The target is the purine-binding chemotaxis protein CheW from a Bdellovibrionales bacterium.

Target sequence: MSDSNKNEGEIRQYLGFSLNGQRYGLPIGSVKEISTVAEVTTVPRVPKFVLGVMNLRGKIIPVIDLRVRFEVEVTPFTRDTCIVIVEGIQGEVGLVVDKVEEVLNFVETQVKAPPAMGSEAFMKYVNGIARFNDELVMLVDVQHVMSFQEFQDVLSPTPEEAA

Starting minibinder: NPSGRTPAQRRLLARIIYQIYEADARRAGRALMDRLKQIREDYLDDPDISDRTYRRLQRRAFDRNEREMREARRFYRRQLREQGLIPPQ

Folding the sequences together gives this model.
Amino acid sequence: MSDSNKNEGEIRQYLGFSLNGQRYGLPIGSVKEISTVAEVTTVPRVPKFVLGVMNLRGKIIPVIDLRVRFEVEVTPFTRDTCIVIVEGIQGEVGLVVDKVEEVLNFVETQVKAPPAMGSEAFMKYVNGIARFNDELVMLVDVQHVMSFQEFQDVLSPTPEEAA
Amino acid sequence: NPSGRTPAQRRLLARIIYQIYEADARRAGRALMDRLKQIREDYLDDPDISDRTYRRLQRRAFDRNEREMREARRFYRRQLREQGLIPPQ
Repeated sequence: MSDSNKNEGEIRQYLGFSLNGQRYGLPIGSVKEISTVAEVTTVPRVPKFVLGVMNLRGKIIPVIDLRVRFEVEVTPFTRDTCIVIVEGIQGEVGLVVDKVEEVLNFVETQVKAPPAMGSEAFMKYVNGIARFNDELVMLVDVQHVMSFQEFQDVLSPTPEEAA
Repeated sequence: NPSGRTPAQRRLLARIIYQIYEADARRAGRALMDRLKQIREDYLDDPDISDRTYRRLQRRAFDRNEREMREARRFYRRQLREQGLIPPQ
């Protein structure tokens, strides 16, 4: 069992990153760019998990804080903090991460169902786990990290009434 | 074109070919991360590197990785077929 499951099938690359000491991965083919947090403009009246928006080549991209979305502790930004721009089903989204660590290689048979942990919301955004160097890596569901309504709420704000 | 192989010998050869593919994939991923780390360090430390140059260098790194992974997969599939270890597609 040990070698056959690891040695067969197409290898898929994942961009490995950390959130508050926990290891995560996302499909490397979905990564468009890695930017700095200095490019984010805050936006009023958005959900707590939204950091703001950024202008990327003339396109307005929502930026979300995965620590809030995954209900893990939020710590101050550091020099390692960056924004990973990914393509999801609703469009491009920026994901704040604590540090990009390394490229991970997994075949499909190395990916297992995520354990029941945390809220149902957490399980909604993590669609697999894999093992790397005796650590668990949580695999993010990039396609569904932000719903259509959430995307619209950030990018199509209600027109302001003159008061 | 090897003839006379036992099923055990065929499985061993397939595993060796897969190990070469795995090594190529690991090399590509390590190289990508090394390039990305260097690009970020240069950008953060050198004010003459523009945002546009930073993004262009990142794109080149991702594109190179895509090419290297495509070449690794092509080698893997070709070797399995040439050695008669999988049926024709």

All structures and changes in binding described here are computed predictions, and none has been measured.

The first mutant of the binder is Y54W + R59L + N65K, all in its second helix. Y54 hydrogen bonds to the backbone of target I34, R59 sits near the like-charged target R57, and N65 hydrogen bonds to target Q13. Predicted binding is far weaker than for the starting design, which remains the current lead. The mutant cannot be placed reliably on the target. Disturbed hydrogen bonds or the bulk of tryptophan could be responsible, but the replacements cannot be judged separately.

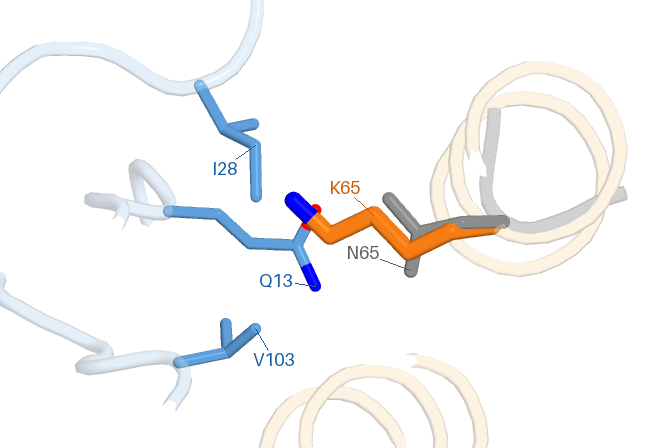
N65K is overlaid on the starting pose near target Q13, I28 and V103, with the old side chain gray, the new one orange and target residues blue. Each close-up shows one of several predicted models, with close polar atoms joined by dashes; some don't hold up in repeat predictions, and the text doesn't count them.

F62E replaces a ring in the second helix that rests against target I28 and V31. This mutant underperforms in silico by a wide margin, and its position on the target is uncertain. The likely cause is that glutamate removes a hydrophobic anchor and brings a charge to a surface that cannot compensate for its loss of water.

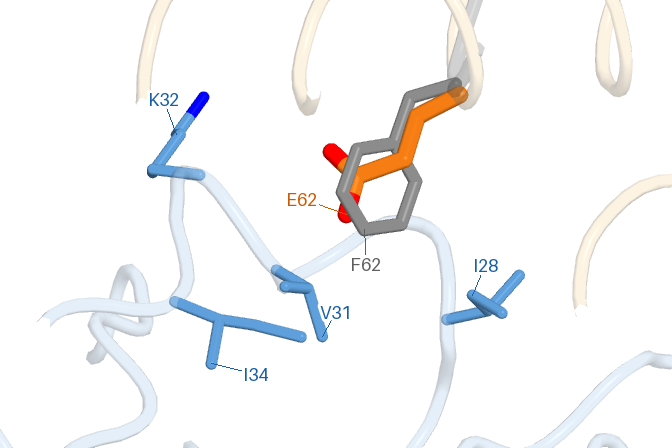
F62E is overlaid on the starting pose beside target I28, V31, K32 and I34.

G29M + Y54I changes both helices. G29, in the first, just grazes target Q13 and V103, while Y54 bonds to the target's I34 backbone. The pair makes predicted binding much weaker, and no dependable complex emerges. Methionine may not fit where glycine lets the helix approach closely, though isoleucine also gives up the tyrosine's bond.

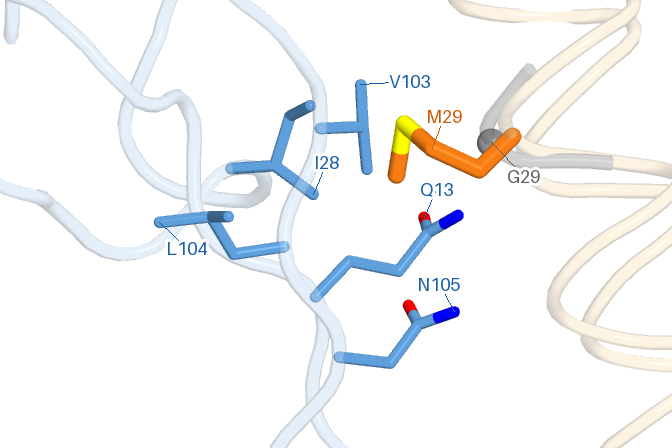
G29M is superimposed on the starting pose near target Q13, I28 and V103 to N105.

G29L + R40N alters the same glycine along with a first-helix arginine that hydrogen bonds to the backbone of target R79 and T81. In silico, it underperforms badly. With no trustworthy pose, the reason is conjecture: asparagine is probably too short to reach that target loop, and leucine may crowd the interface. Neither G29 replacement is tested alone.

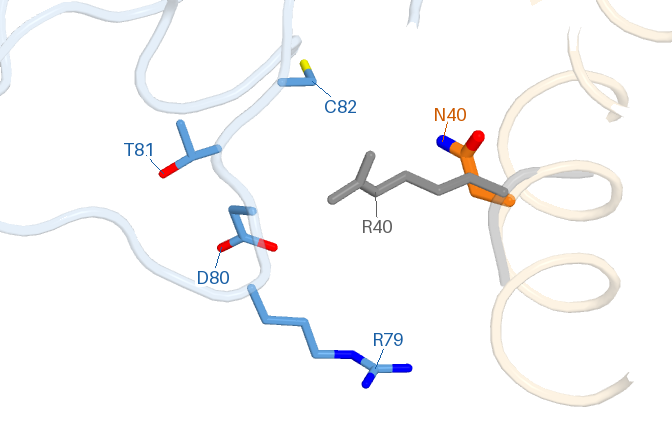
R40N is superimposed on the starting pose next to target R79, D80, T81 and C82.

D51Q acts early in the second helix, where the aspartate lies close to another negative charge, target E39. The mutant outperforms the starting design in silico and becomes the current lead. Q51 lies against target E39 and hydrogen bonds to it. A neutral amide presumably helps by turning a repulsion into a favorable pairing.

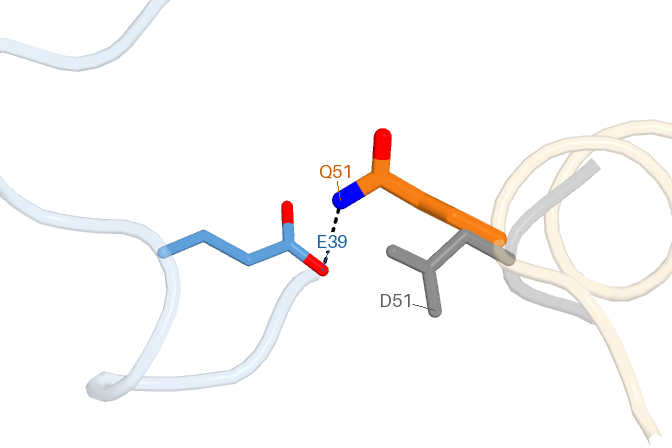
D51Q is shown with target E39.

Y54F removes only the hydroxyl that bonds to the backbone of target I34. Predicted binding is weaker, so the current lead keeps its tyrosine. F54 merely brushes target I34 and S35, which suggests that the hydrogen bond is useful in this setting and the ring alone does not make up for it.

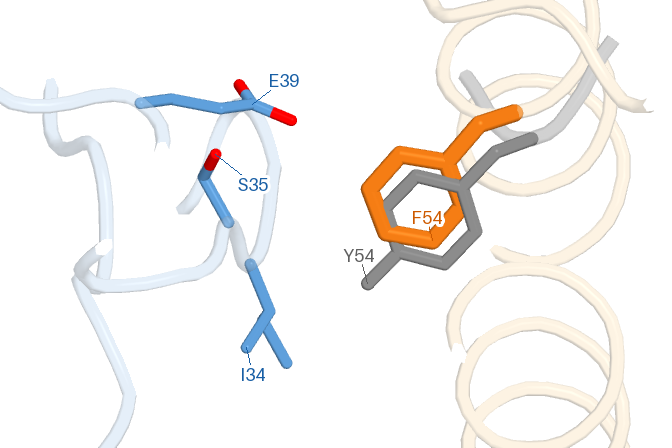
Y54F is shown with target I34, S35 and E39.

K37R + E41L + L44E runs along the first helix. K37 has slight contact with target E101, E41 has slight contact with target R79, and L44 lies against that same arginine. The mutant falls far below the current lead in predicted binding. R37 and L41 find no lasting partner, and E44 hardly reaches target R79. Binder D45 also loses its salt bridge to that arginine, binder R40 its bond to target T81, and binder L32 its contact with target V103. The grip on this loop seems to depend on a precise arrangement that an opposite charge nearby does not reproduce.

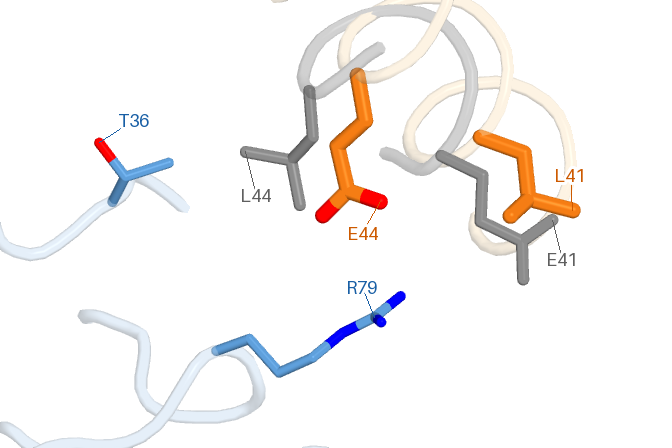
L44E and E41L appear with target T36 and R79.

In M69I + Y76A, both in the second helix, the methionine leans on target Q13 and the tyrosine has no persistent target contact. Predicted binding is about the same, and neither replacement is kept. I69 still meets target Q13, and A76 stays out of contact. Binder Y18 gains contact with target G9, while binder E22 leaves target I11 and binder A25 loses its backbone bond to target N105. Isoleucine appears to be an adequate substitute here.

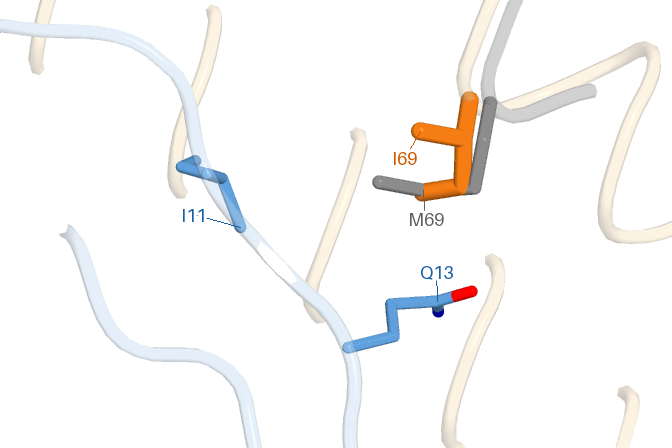
M69I appears with target I11 and Q13.

Next is Y21F + A25E + R77V. In the first helix, Y21 and A25 both sit against target I11, with Y21 bonding to its backbone and the A25 backbone bonding to target N105. R77 has no stable partner in the current lead. The mutant underperforms heavily in silico, and its binding mode is unresolved. Loss of the hydroxyl and a charge forced against target I11 are both plausible causes.

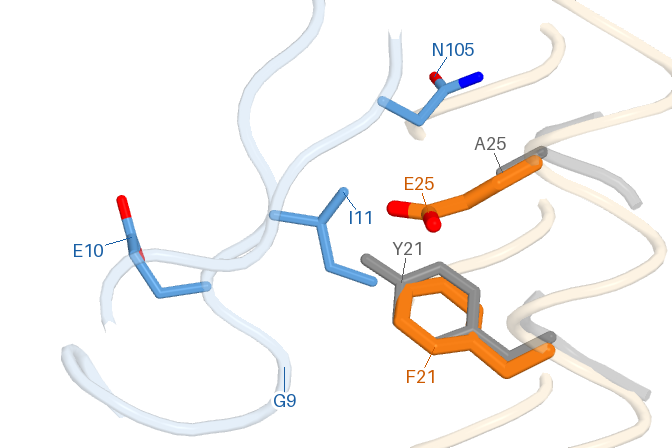
A25E and Y21F are drawn with target G9, E10, I11 and N105.

R26E + R73Y replaces an arginine in each helix. R26 only skims target N105, whereas R73 lies along target E10 and forms a salt bridge with it. Predicted binding is stronger, and both replacements enter the current lead. E26 remains marginal, and Y73 rests on target E10 without the salt bridge. Binder Y18 gains a bond to the target's G9 backbone and binder M69 reaches target I11, although binder E22 loses contact with it. A better fit along this early stretch of the target may explain the gain, which cannot be assigned to either replacement.

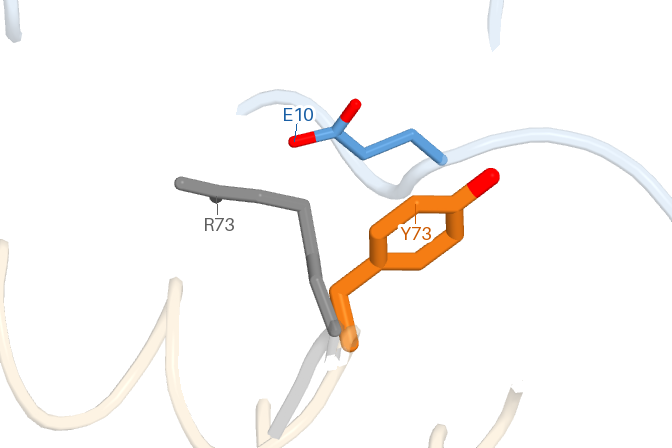
R73Y is drawn with target E10.

Y21M + N65M exchanges two hydrogen-bonding residues for methionine. Y21 bonds to and lies against target I11, and N65 bonds to target Q13. Here predicted binding is far weaker, with no credible placement on the target. Methionine can probably replace neither bond. Every mutant that changes either position fares this poorly, though always with other replacements present.

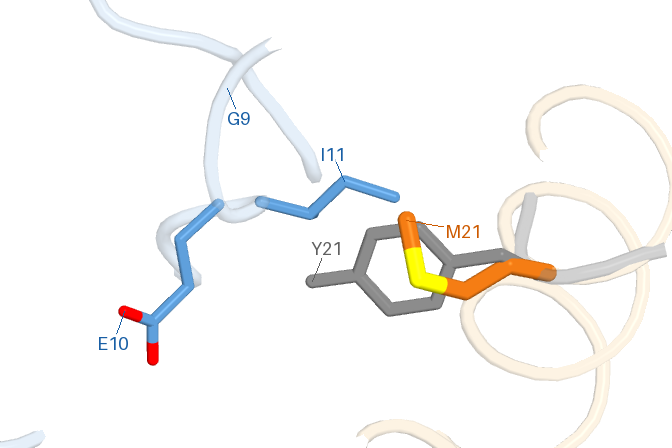
Y21M is laid onto the current lead's pose beside target G9, E10 and I11.

A14H + R15T lies early in the first helix, where A14 has no regular target contact and R15 lightly touches target N7. The mutant performs on a par with the current lead in silico and is not carried forward. Neither new residue holds a contact, consistent with a tolerant edge of the interface.

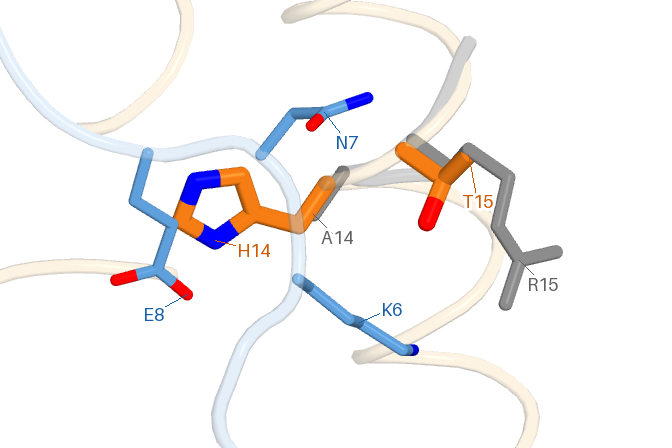
A14H and R15T are shown near target K6, N7 and E8.

R59Q changes an arginine that has no consistent target partner in the current lead. Predicted binding is essentially unchanged, so R59 stays. Q59 makes only glancing contact with target K32, suggesting that the position contributes little in this background.

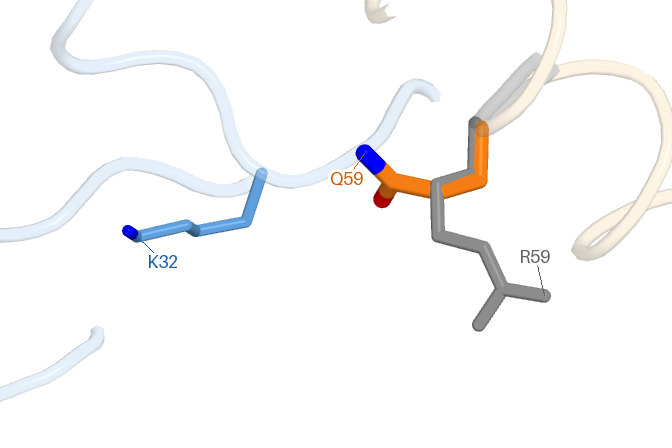
R59Q is shown beside target K32.

Q51R + R55V moves a positive charge along the second helix. Q51 hydrogen bonds to target E39, while R55 forms salt bridges with target E33 and E39 and sits near the like-charged target R57. The mutant matches the current lead in silico and is set aside. R51 takes over the salt bridges to both glutamates, and V55 scarcely contacts target E33 and R57. The acidic patch seems about equally well served by an arginine from either position.

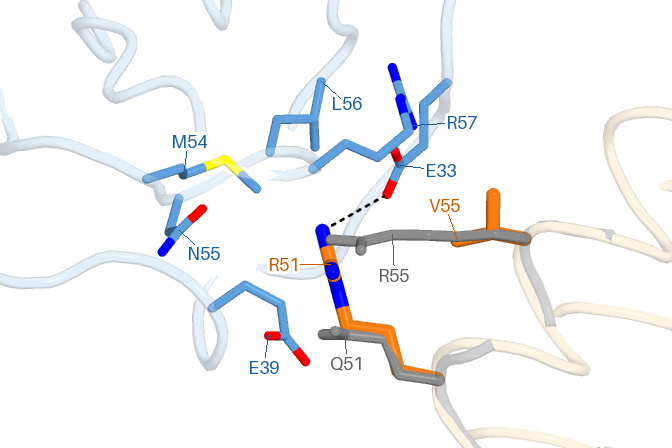
R55V and Q51R appear with target E33, E39 and M54 to R57.

Y18H + Q19E + Y54F combines two first-helix replacements with one tested earlier. Y18 lies against target N7 and E8 and bonds to the target's G9 backbone, Q19 has no lasting contact, and Y54 bonds to the target's I34 backbone. This mutant outperforms the current lead in silico and takes its place, with all three replacements. H18 keeps the backbone bond and nestles against target E8, G9 and I11, while E19 makes no stable contact and F54 again only brushes the target. Binder E22 regains target I11, binder Y43 bonds to target E39, and binder R55 bonds to the target's N55 backbone while moving clear of target R57. Since Y54F alone weakens predicted binding, the other replacements or the changed background probably outweigh or remove its cost.

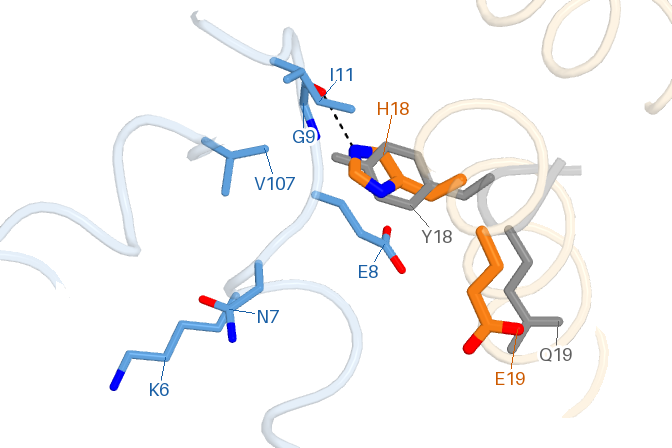
Y18H and Q19E appear with target K6 to G9, I11 and V107.

Q58M replaces a second-helix glutamine that both lies against target I34 and hydrogen bonds to its backbone. Predicted binding becomes weaker, and Q58 is retained. M58 keeps the side-chain contact but loses the bond. Binder F54 and R55 gain contact with target S35 and binder R40 pairs with target D80, but that arginine lets go of target T81 and C82, and binder E41 loses its salt bridge to target R79. The amide likely helps hold the helix in register, especially with the Y54 hydroxyl gone.

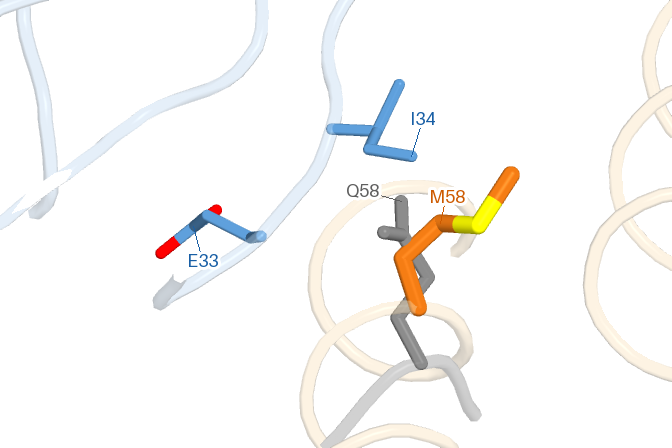
Q58M is drawn with target E33 and I34.

In R59Q + Y73E, the arginine now hydrogen bonds to the backbone of target K32, and the tyrosine rests on target E10. The mutant underperforms in silico, leaving the current lead in place. Q59 hardly meets target K32, and E73 still touches target E10 but sets like charges together. Binder L32 gains target I28, while binder H18, R40 and M69 lose target G9, C82 and I11, respectively. Repulsion is a likely cause, but R59Q, neutral earlier, now removes a bond and may share the cost.

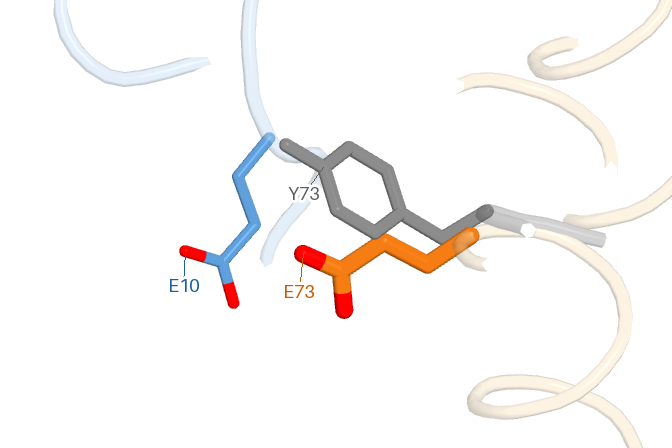
Y73E is drawn with target E10.

The best design overall carries Y18H + Q19E + R26E + D51Q + Y54F + R73Y. Its predicted binding is far stronger than that of the starting design, and its interface is modelled with confidence.

Final sequence: NPSGRTPAQRRLLARIIHEIYEADAERAGRALMDRLKQIREDYLDDPDISQRTFRRLQRRAFDRNEREMREAYRFYRRQLREQGLIPPQ

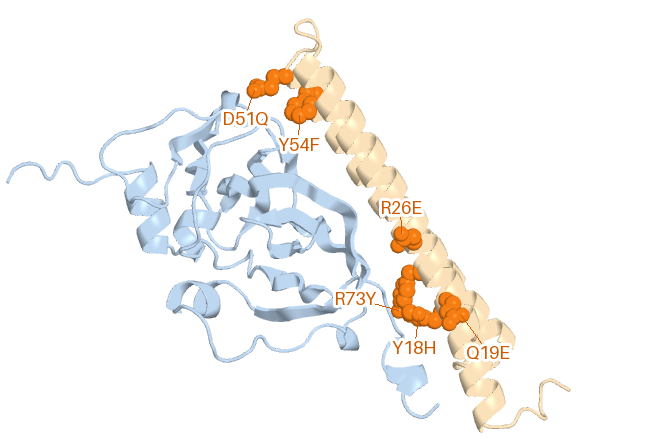
The whole final complex is shown with the target pale blue, the binder pale orange and the side chains that differ from the start as orange spheres.

Against this target, the predictions favor a hydrophobic center surrounded by well-placed hydrogen bonds. The clearest evidence comes from single replacements: the binder needs a nonpolar side chain such as F62 over target I28, V31 and I34, a hydrogen-bonding one such as Q58 at the target's I34 backbone, and a neutral donor such as Q51 in preference to an acid beside target E39. Binder M33 also covers target V100, E102 and V103, but its role is untested.

Combined replacements support, less firmly, keeping binder Y21 and a small A25 at target I11, N65 at target Q13, and R40, E41, L44 and D45 around the target's R79 loop. They also favor a hydrogen-bonding ring such as H18 at target G9, a tyrosine at binder position 73 over target E10, and an arginine at binder position 51 or 55 facing target E33. Binder positions 14, 15 and 76 look tolerant, and the value of the Y54 hydroxyl may depend on the background. The predictions argue against charge in the hydrophobic center, acids facing target E10 or E39, and trading hydrogen-bonding anchors for nonpolar side chains, and they call for caution with any bulk at binder G29.